# Side-chain swaps in a minibinder for a DUF6894 domain protein

The binder covers a surface where the target's strands meet a helix, a hydrophobic patch bordered mostly by acidic side chains. The target is a DUF6894 domain-containing protein from Caulobacterales, and the sequence shown may be one domain of it. All structures here are predicted, and every effect on binding is a computed judgement of the modelled interface rather than a measurement.

Target sequence: MRYFFQLSDGHVLTDDEGEVFDNLDSAKVEAARIAGEWLRDNADEFAHEGTLLVEVLDERRAVLATVAVEANAPTGTVH

Starting binder, 90 residues: MSSRERRILFSALWLAQKVARELGRPYSISELRELLGMRVEARPRGGDDDDYRDTITITVKRYSDDVDELVRALARRLRARGIRVIVDYV

The binder's helix 1 lies across the target's Phe5, Leu7, Leu13, Ile34 and Trp38, while helix 2 meets the edge near target Asp16. Each mutant is built on and compared with the template, meaning the best design so far. Swapped residues always belong to the binder.

## Helix 1 and the target's strands

Swapping Arg6 to Asn and Phe10 to Tyr gives a mutant that scores below the starting template, with no reliable placement on the target. Arg6 forms salt bridges with target Asp15, Glu19 and Glu30, which a short, neutral Asn cannot reproduce. Tyr adds a hydroxyl where Phe10 lies against target Phe5, Leu13 and Ile34. Either change could be costly.

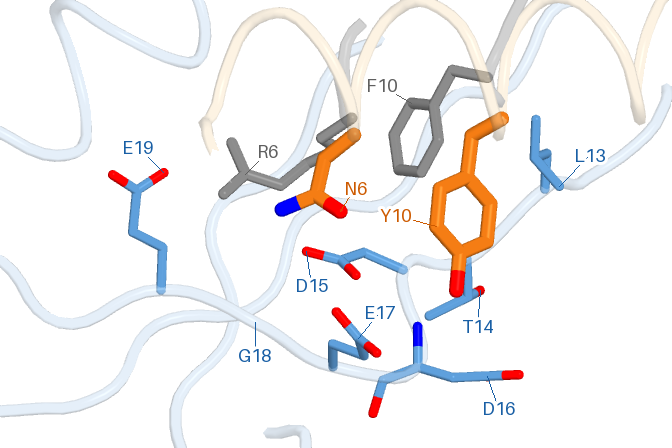
Arg6 to Asn and Phe10 to Tyr, laid onto the template's pose near target Leu13, Asp15 and Glu19, with old side chains gray, new ones orange and target residues blue. These views use one predicted model apiece and draw its polar contacts as dashes; the discussion ignores those that don't recur across predictions.

Ser3 to Arg with Leu13 to Lys scores about level with the template, which stays. Arg3 turns a hydrogen bond with target Glu19 into a salt bridge and reaches target Phe21 and Glu30, while Lys13 still touches the target's Leu13. However, binder Arg6 loses its bridge to target Glu30 and some packing, so gains and losses may cancel.

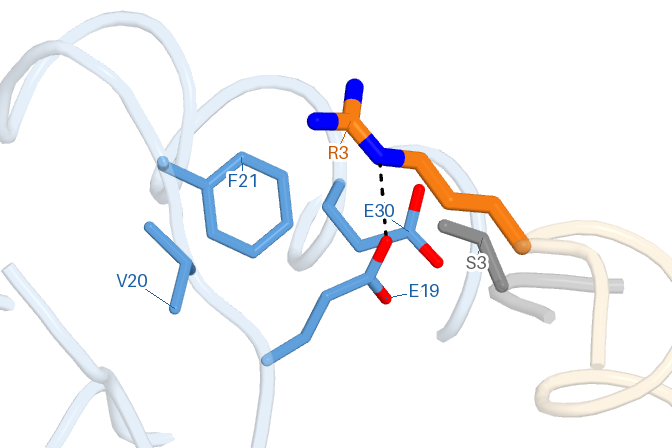
Ser3 to Arg beside target Glu19, Phe21 and Glu30.

The mutant combining Arg6 to Tyr, Gln17 to Trp, Arg21 to Met and Ile29 to Leu scores far below the template. It has no dependable docked structure. Arg6's salt bridges are no longer possible, and a bulky ring replaces a Gln that only grazes target His11 and Val12. The effects of these swaps cannot be separated.

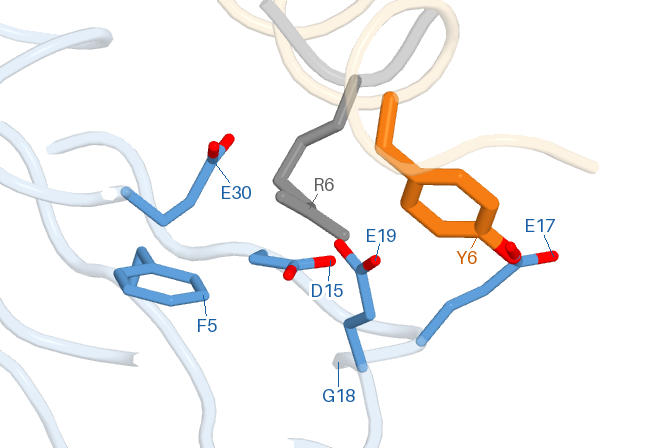
Arg6 to Tyr, laid onto the template's pose near target Asp15, Glu19 and Glu30.

With Phe10 to Leu and Ser11 to Leu, the design scores far above the template and replaces it. Leu10 keeps contact with target Phe5 and Asp15, while Leu11 rests against target Glu37 and Trp38, where Ser offered almost nothing. The binder shifts: its Trp14 gains target Phe5, Gln6 and a hydrogen bond to the Thr14 backbone, and its Arg6 leaves target Phe5 and Asp15. Redistributing hydrophobic bulk along the helix seems to seat it better, though neither swap is tested alone.

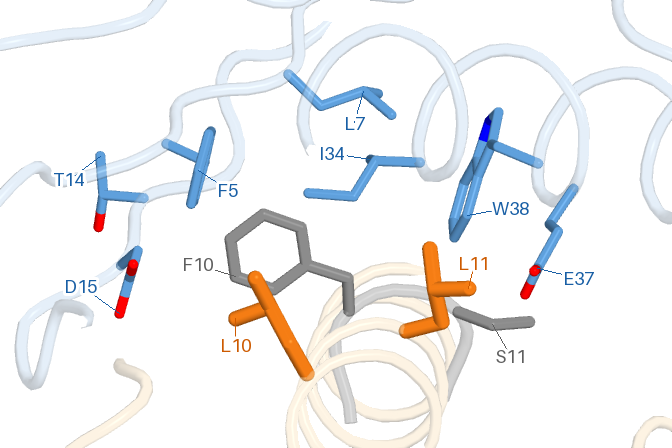
Phe10 to Leu and Ser11 to Leu among target Phe5, Asp15, Glu37 and Trp38.

## The acidic rim and the middle of the site

Arg7 to Phe together with Arg81 to Glu scores far below the new template, and the binder's position becomes uncertain. Arg7 bridges Glu30 and Glu37 on the target's helix, which Phe cannot do. Arg81, on binder helix 3, hydrogen-bonds to the backbone of target Asp41, where a Glu would bring like charges together. Both swaps plausibly weaken the match to this acidic rim.

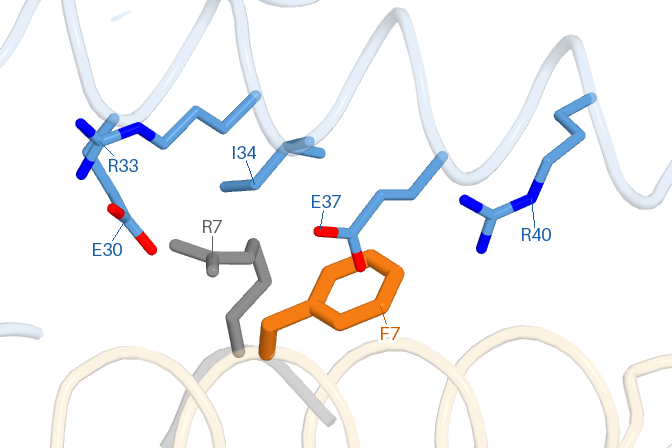
Arg7 to Phe, laid onto the template's pose near target Glu30, Arg33 and Glu37.

A mutant carrying Leu13 to Arg and Arg33 to Ala also scores far below the template, without a trustworthy pose. Binder Leu13 has no steady contact to lose, whereas binder Arg33 bridges target Asp16 and Glu17. Removing this link from helix 2 is the more evident cost, but the added Arg may contribute.

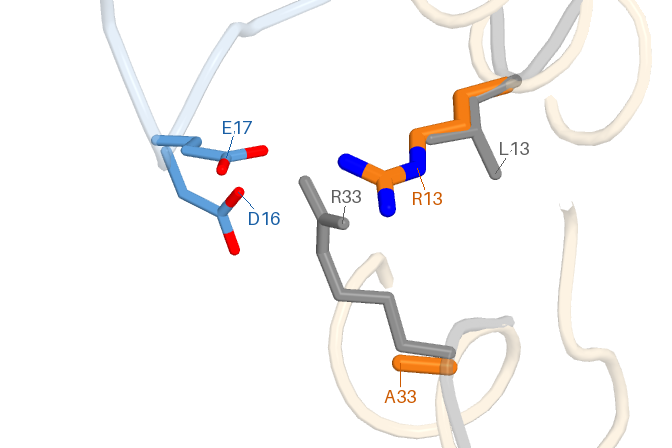
Leu13 to Arg and Arg33 to Ala, laid onto the template's pose beside target Asp16 and Glu17.

Returning Leu10 to Phe while swapping Ile29 to Tyr leaves the design scoring far below the template. No convincing complex emerges. Leu10 sits against target Phe5 and Asp15, and Ile29 against target Asp16. The starting pose accommodates Phe10, but the shifted one may lack room for one or both rings.

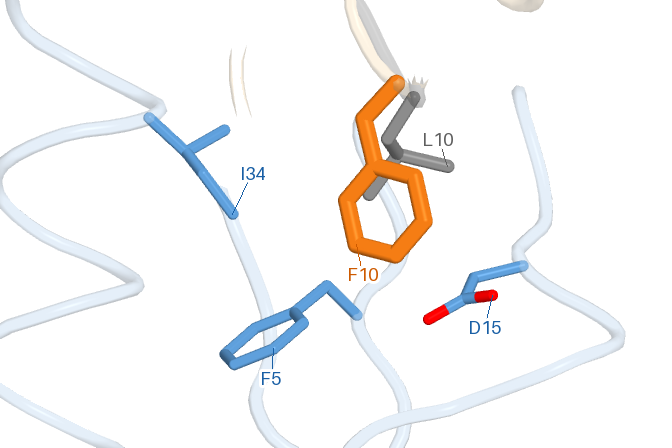
Leu10 to Phe, laid onto the template's pose near target Phe5, Asp15 and Ile34.

Arg6 to Asn paired with Leu10 to Val scores far below the template and fails to dock convincingly. Asn gives up Arg6's remaining salt bridge, to target Glu19. Val is shorter than Leu and less suited to a helix, so it may fill the space at target Phe5 poorly.

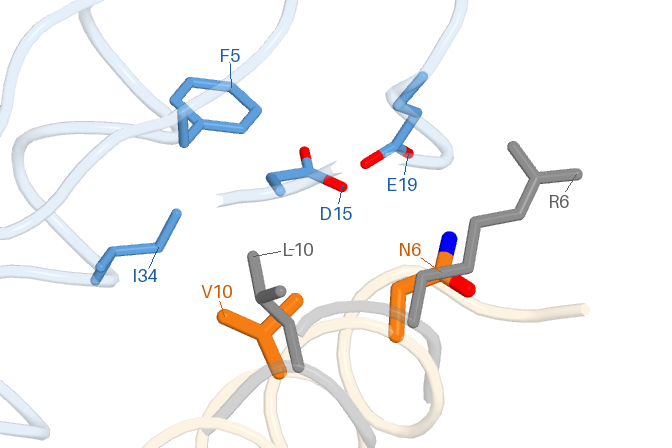
Arg6 to Asn and Leu10 to Val, laid onto the template's pose near target Phe5, Asp15 and Glu19.

When Arg7 goes to Glu and Arg81 to His, the mutant scores far below the template, again with its placement unresolved. Arg7 lies close to the target's own Arg33, so an acid might seem suitable. It would also face target Glu30 and Glu37, however, probably turning attraction into repulsion. His81 may additionally fall short of the target's Asp41 backbone.

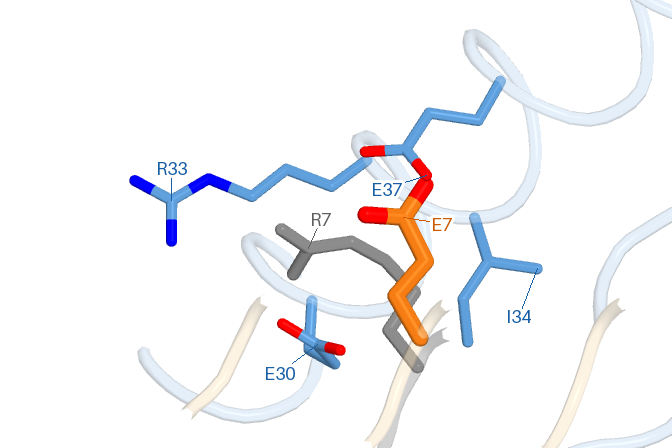
Arg7 to Glu, laid onto the template's pose near target Glu30, Arg33 and Glu37.

## Around the target's Trp38

Trp14 to Ala with Lys18 to Ser scores far below the template, and no clear binding mode remains. Trp14 spans the hydrophobic patch, touching target Phe5, Leu7, Leu13, Ile34 and Trp38. Lys18 lies along target Trp38 and bridges target Asp9 and Glu45. Such small replacements probably leave the patch uncovered and the acids unpaired.

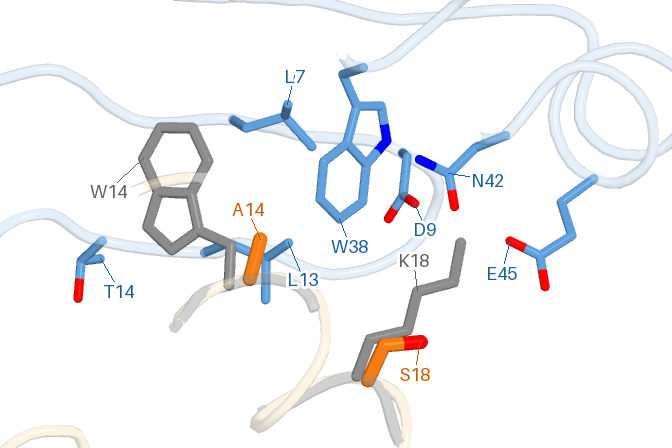
Trp14 to Ala and Lys18 to Ser, laid onto the template's pose near target Leu7, Asp9, Trp38 and Glu45.

The combination of Trp14 to Tyr and Leu15 to Gln likewise scores far below the template. Its modelled pose is unreliable. Tyr keeps a ring but brings a hydroxyl to a largely nonpolar site, and Gln makes a position that brushes target Trp38 and Asn42 polar. The added polarity may be the problem, at either position.

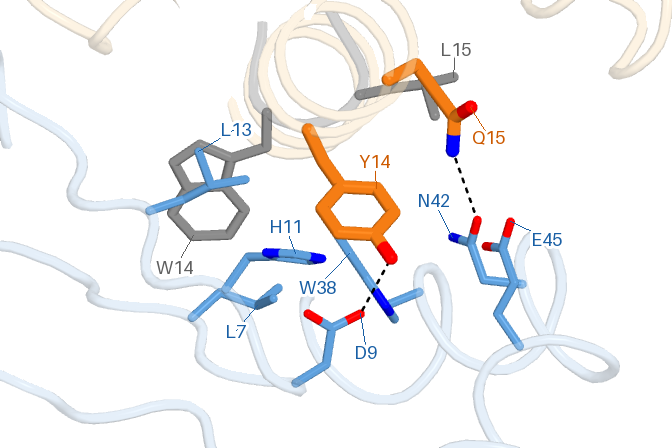
Trp14 to Tyr and Leu15 to Gln near target Leu7, Leu13, Trp38 and Asn42.

Swapping Leu11 to Val and Arg21 to Leu yields a design that scores below the template. Val11 still touches target Glu37 but no longer reaches Trp38, while Leu21 keeps the contact with target His11. Binder Arg81 gains a salt bridge to target Glu37, which apparently does not compensate. The lost contact suggests that position 11 benefits from Leu's length.

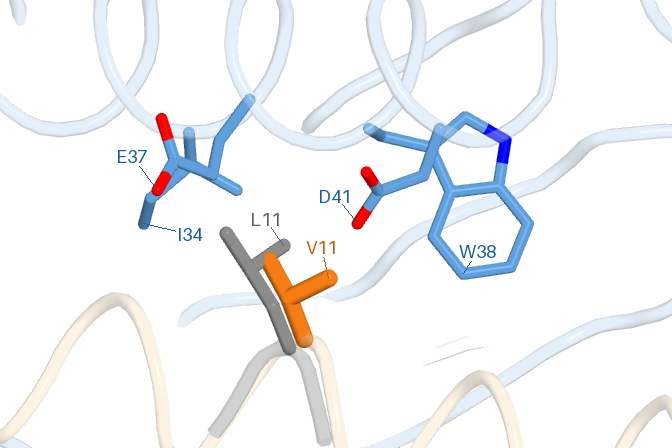
Leu11 to Val beside target Ile34, Glu37 and Trp38.

## The tip of helix 1 and the target's Asp16 loop

Ser3 to Tyr plus Glu22 to Arg scores far below the template, with no settled position on the target. Tyr puts a rigid ring where Ser hydrogen-bonds to target Glu19, and may fit badly. Arg22 would be expected to relieve the repulsion between Glu22 and target Glu45, so the template's contacts do not fully explain the drop.

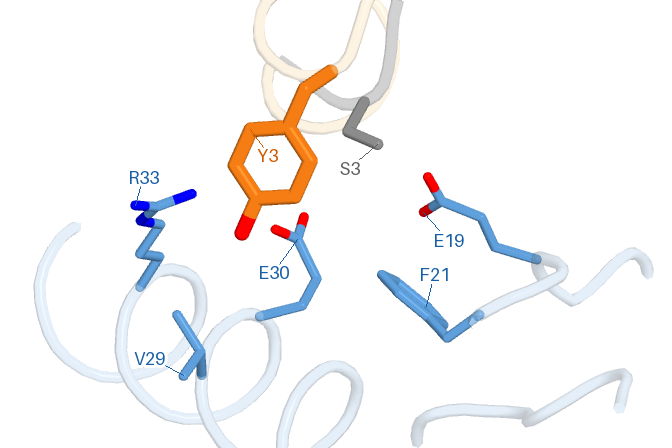
Ser3 to Tyr, laid onto the template's pose near target Glu19, Phe21 and Glu30.

Ser3 to Arg, this time with Arg33 to Lys, scores above the template and is carried forward. Arg3 bridges target Glu19, lies against target Phe21 and Glu30, and hydrogen-bonds to the target's Val20 backbone. Lys33 preserves the bridges to target Asp16 and Glu17. The new contacts point to Arg3, although the swap is not isolated. Unlike its earlier appearance, it costs binder Arg6 no contacts here.

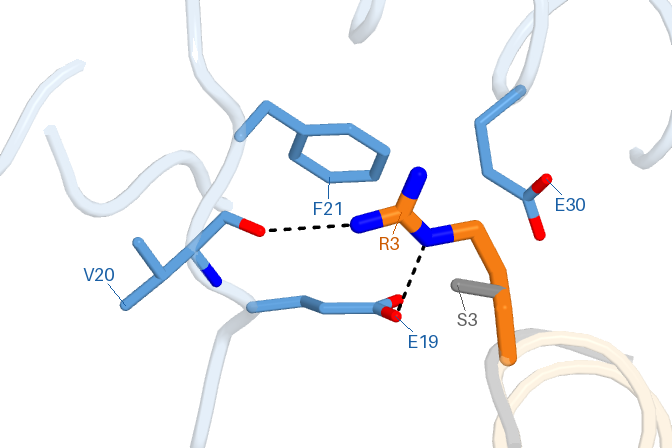
Ser3 to Arg beside target Glu19, Val20, Phe21 and Glu30.

A mutant with Leu13 to Lys, Trp14 to Phe, Arg21 to His and Ile86 to Val scores above the template and takes its place. Lys13 bridges target Glu17, which binder Lys33 releases. Phe14 covers most of the patch Trp did, without the hydroxyl of Tyr. It loses the hydrogen bond to the target's Thr14 backbone, but binder Gln17 now supplies one, and binder Leu15 settles against target Trp38. His21 stays on target His11, and Val86 makes no steady contact. The gain belongs to the set as a whole.

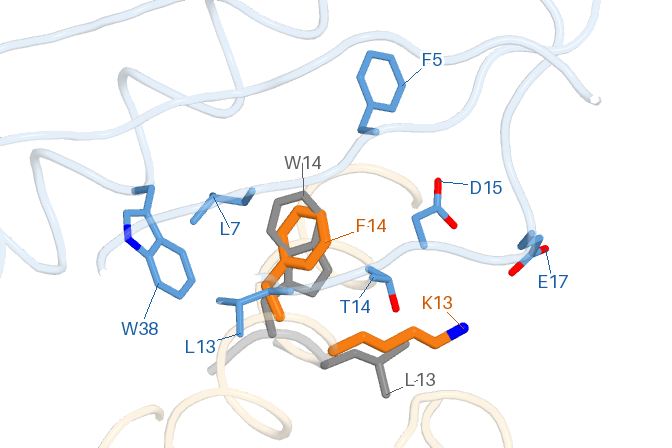
Leu13 to Lys and Trp14 to Phe among target Phe5, Leu7, Glu17 and Trp38.

Together, His21 to Arg, Ile29 to Ala, Thr57 to Ile and Asp66 to Ala score on a par with the template, so none is kept. Arg21 still meets target His11, Ala29 still meets target Asp16, and positions 57 and 66 have no lasting contact with the target. The unchanged partners suggest some tolerance at these positions.

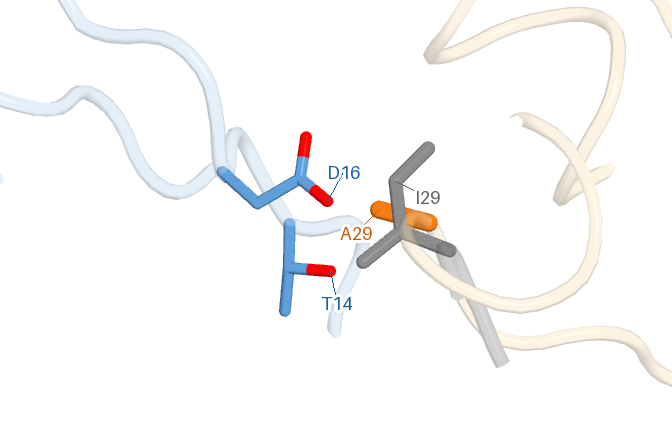
Ile29 to Ala beside target Thr14 and Asp16.

## The target's helix and the flanking contacts

Arg7 to Asp with Leu10 to Ile scores far below the template. Asp7 does form a salt bridge with the target's Arg33, but sits close to target Glu30 and Glu37, the acids Arg used to pair with. Ile10 trades target Asp15 for Ile34. Other contacts rearrange, with binder Leu11 losing target Trp38 and binder Arg81 gaining a bridge to target Asp41. Charge reversal is the likely cost, consistent with the poor showing of every mutant lacking Arg7.

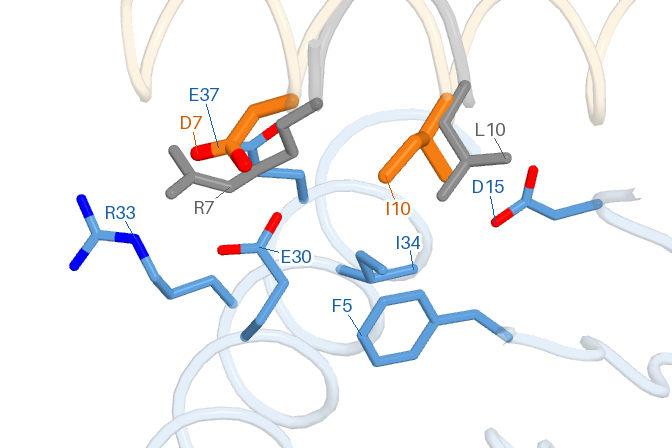
Arg7 to Asp and Leu10 to Ile among target Phe5, Glu30, Arg33, Ile34 and Glu37.

Changing Arg3 to Ala and Arg81 to Phe produces a mutant that scores below the template. Ala3 loses the bridge to target Glu19 and the contacts with target Phe21 and Glu30, while Phe81 still touches target Asp41. Binder Leu10 gains target Ile34, and binder Gln17 loses a hydrogen bond to target Thr14. The losses fit a useful role for Arg3, though both swaps remove positive charge.

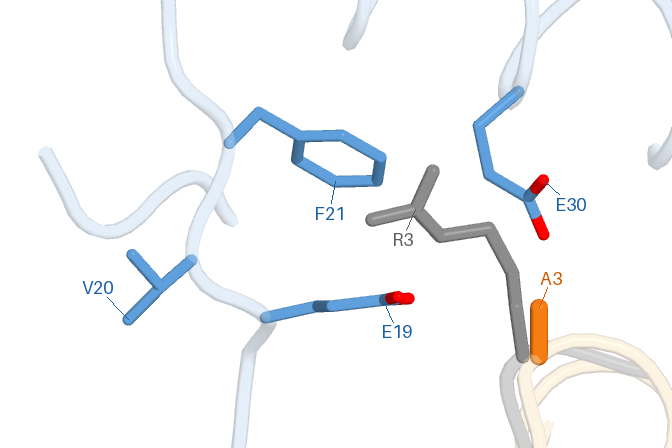
Arg3 to Ala beside target Glu19, Phe21 and Glu30.

Glu5 to Leu with Ile29 to Ala scores above the template and is adopted. Position 5 has no steady target contact before or after, Ala29 remains against target Asp16, and binder Arg7 adds packing against target Glu37. These contacts explain little. Leu5 might stabilize helix 1, or help by removing a negative charge from a binder facing an acidic surface.

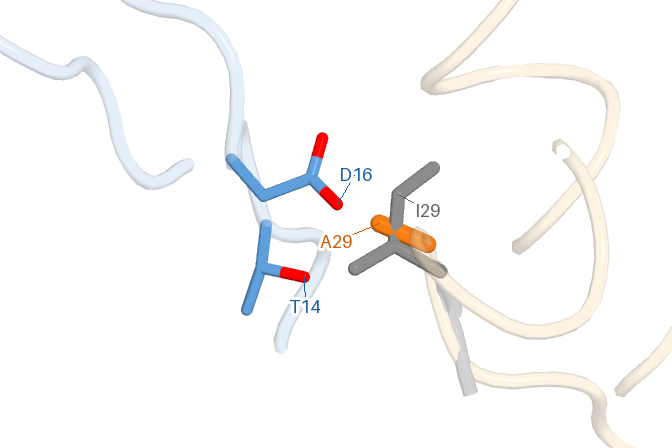
Ile29 to Ala next to target Thr14 and Asp16.

## The resulting interface

This mutant is the best design overall. It scores far above the starting binder, and its interface is predicted with confidence.

Final sequence: MSRRLRRILLLAKFLAQKVAHELGRPYSASELKELLGMRVEARPRGGDDDDYRDTITITVKRYSDDVDELVRALARRLRARGIRVVVDYV

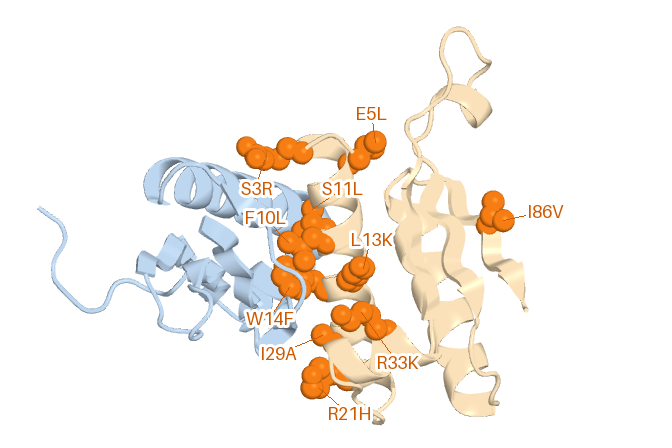
The whole final complex, with the target pale blue, the binder pale orange and side chains that differ from the start as orange spheres.

The predictions favor a helix with a hydrophobic center and positively charged flanks. On the binder, Leu10 covers target Phe5, Leu11 and Leu15 meet target Trp38, and a large hydrophobic ring at position 14, here Phe, spans the patch between them. Binder Gln17 adds a hydrogen bond to the target's Thr14 backbone.

Around this center, long basic side chains are favored. Binder Arg7 pairs with target Glu30 and Glu37, and Arg3 with target Glu19, which binder Arg6 also touches. Binder Lys13 pairs with target Glu17, Lys18 with target Asp9 and Glu45, and Lys33 with target Asp16. Binder positions 21 and 29 appear more tolerant.

Because the swaps come in groups, the cautions are inferences. The predictions disfavor an acid or ring at binder position 7, removal of the charge at 6 or 33, Val or Ile in place of Leu10, a shorter side chain at 11, and a small or hydroxyl-bearing residue at 14.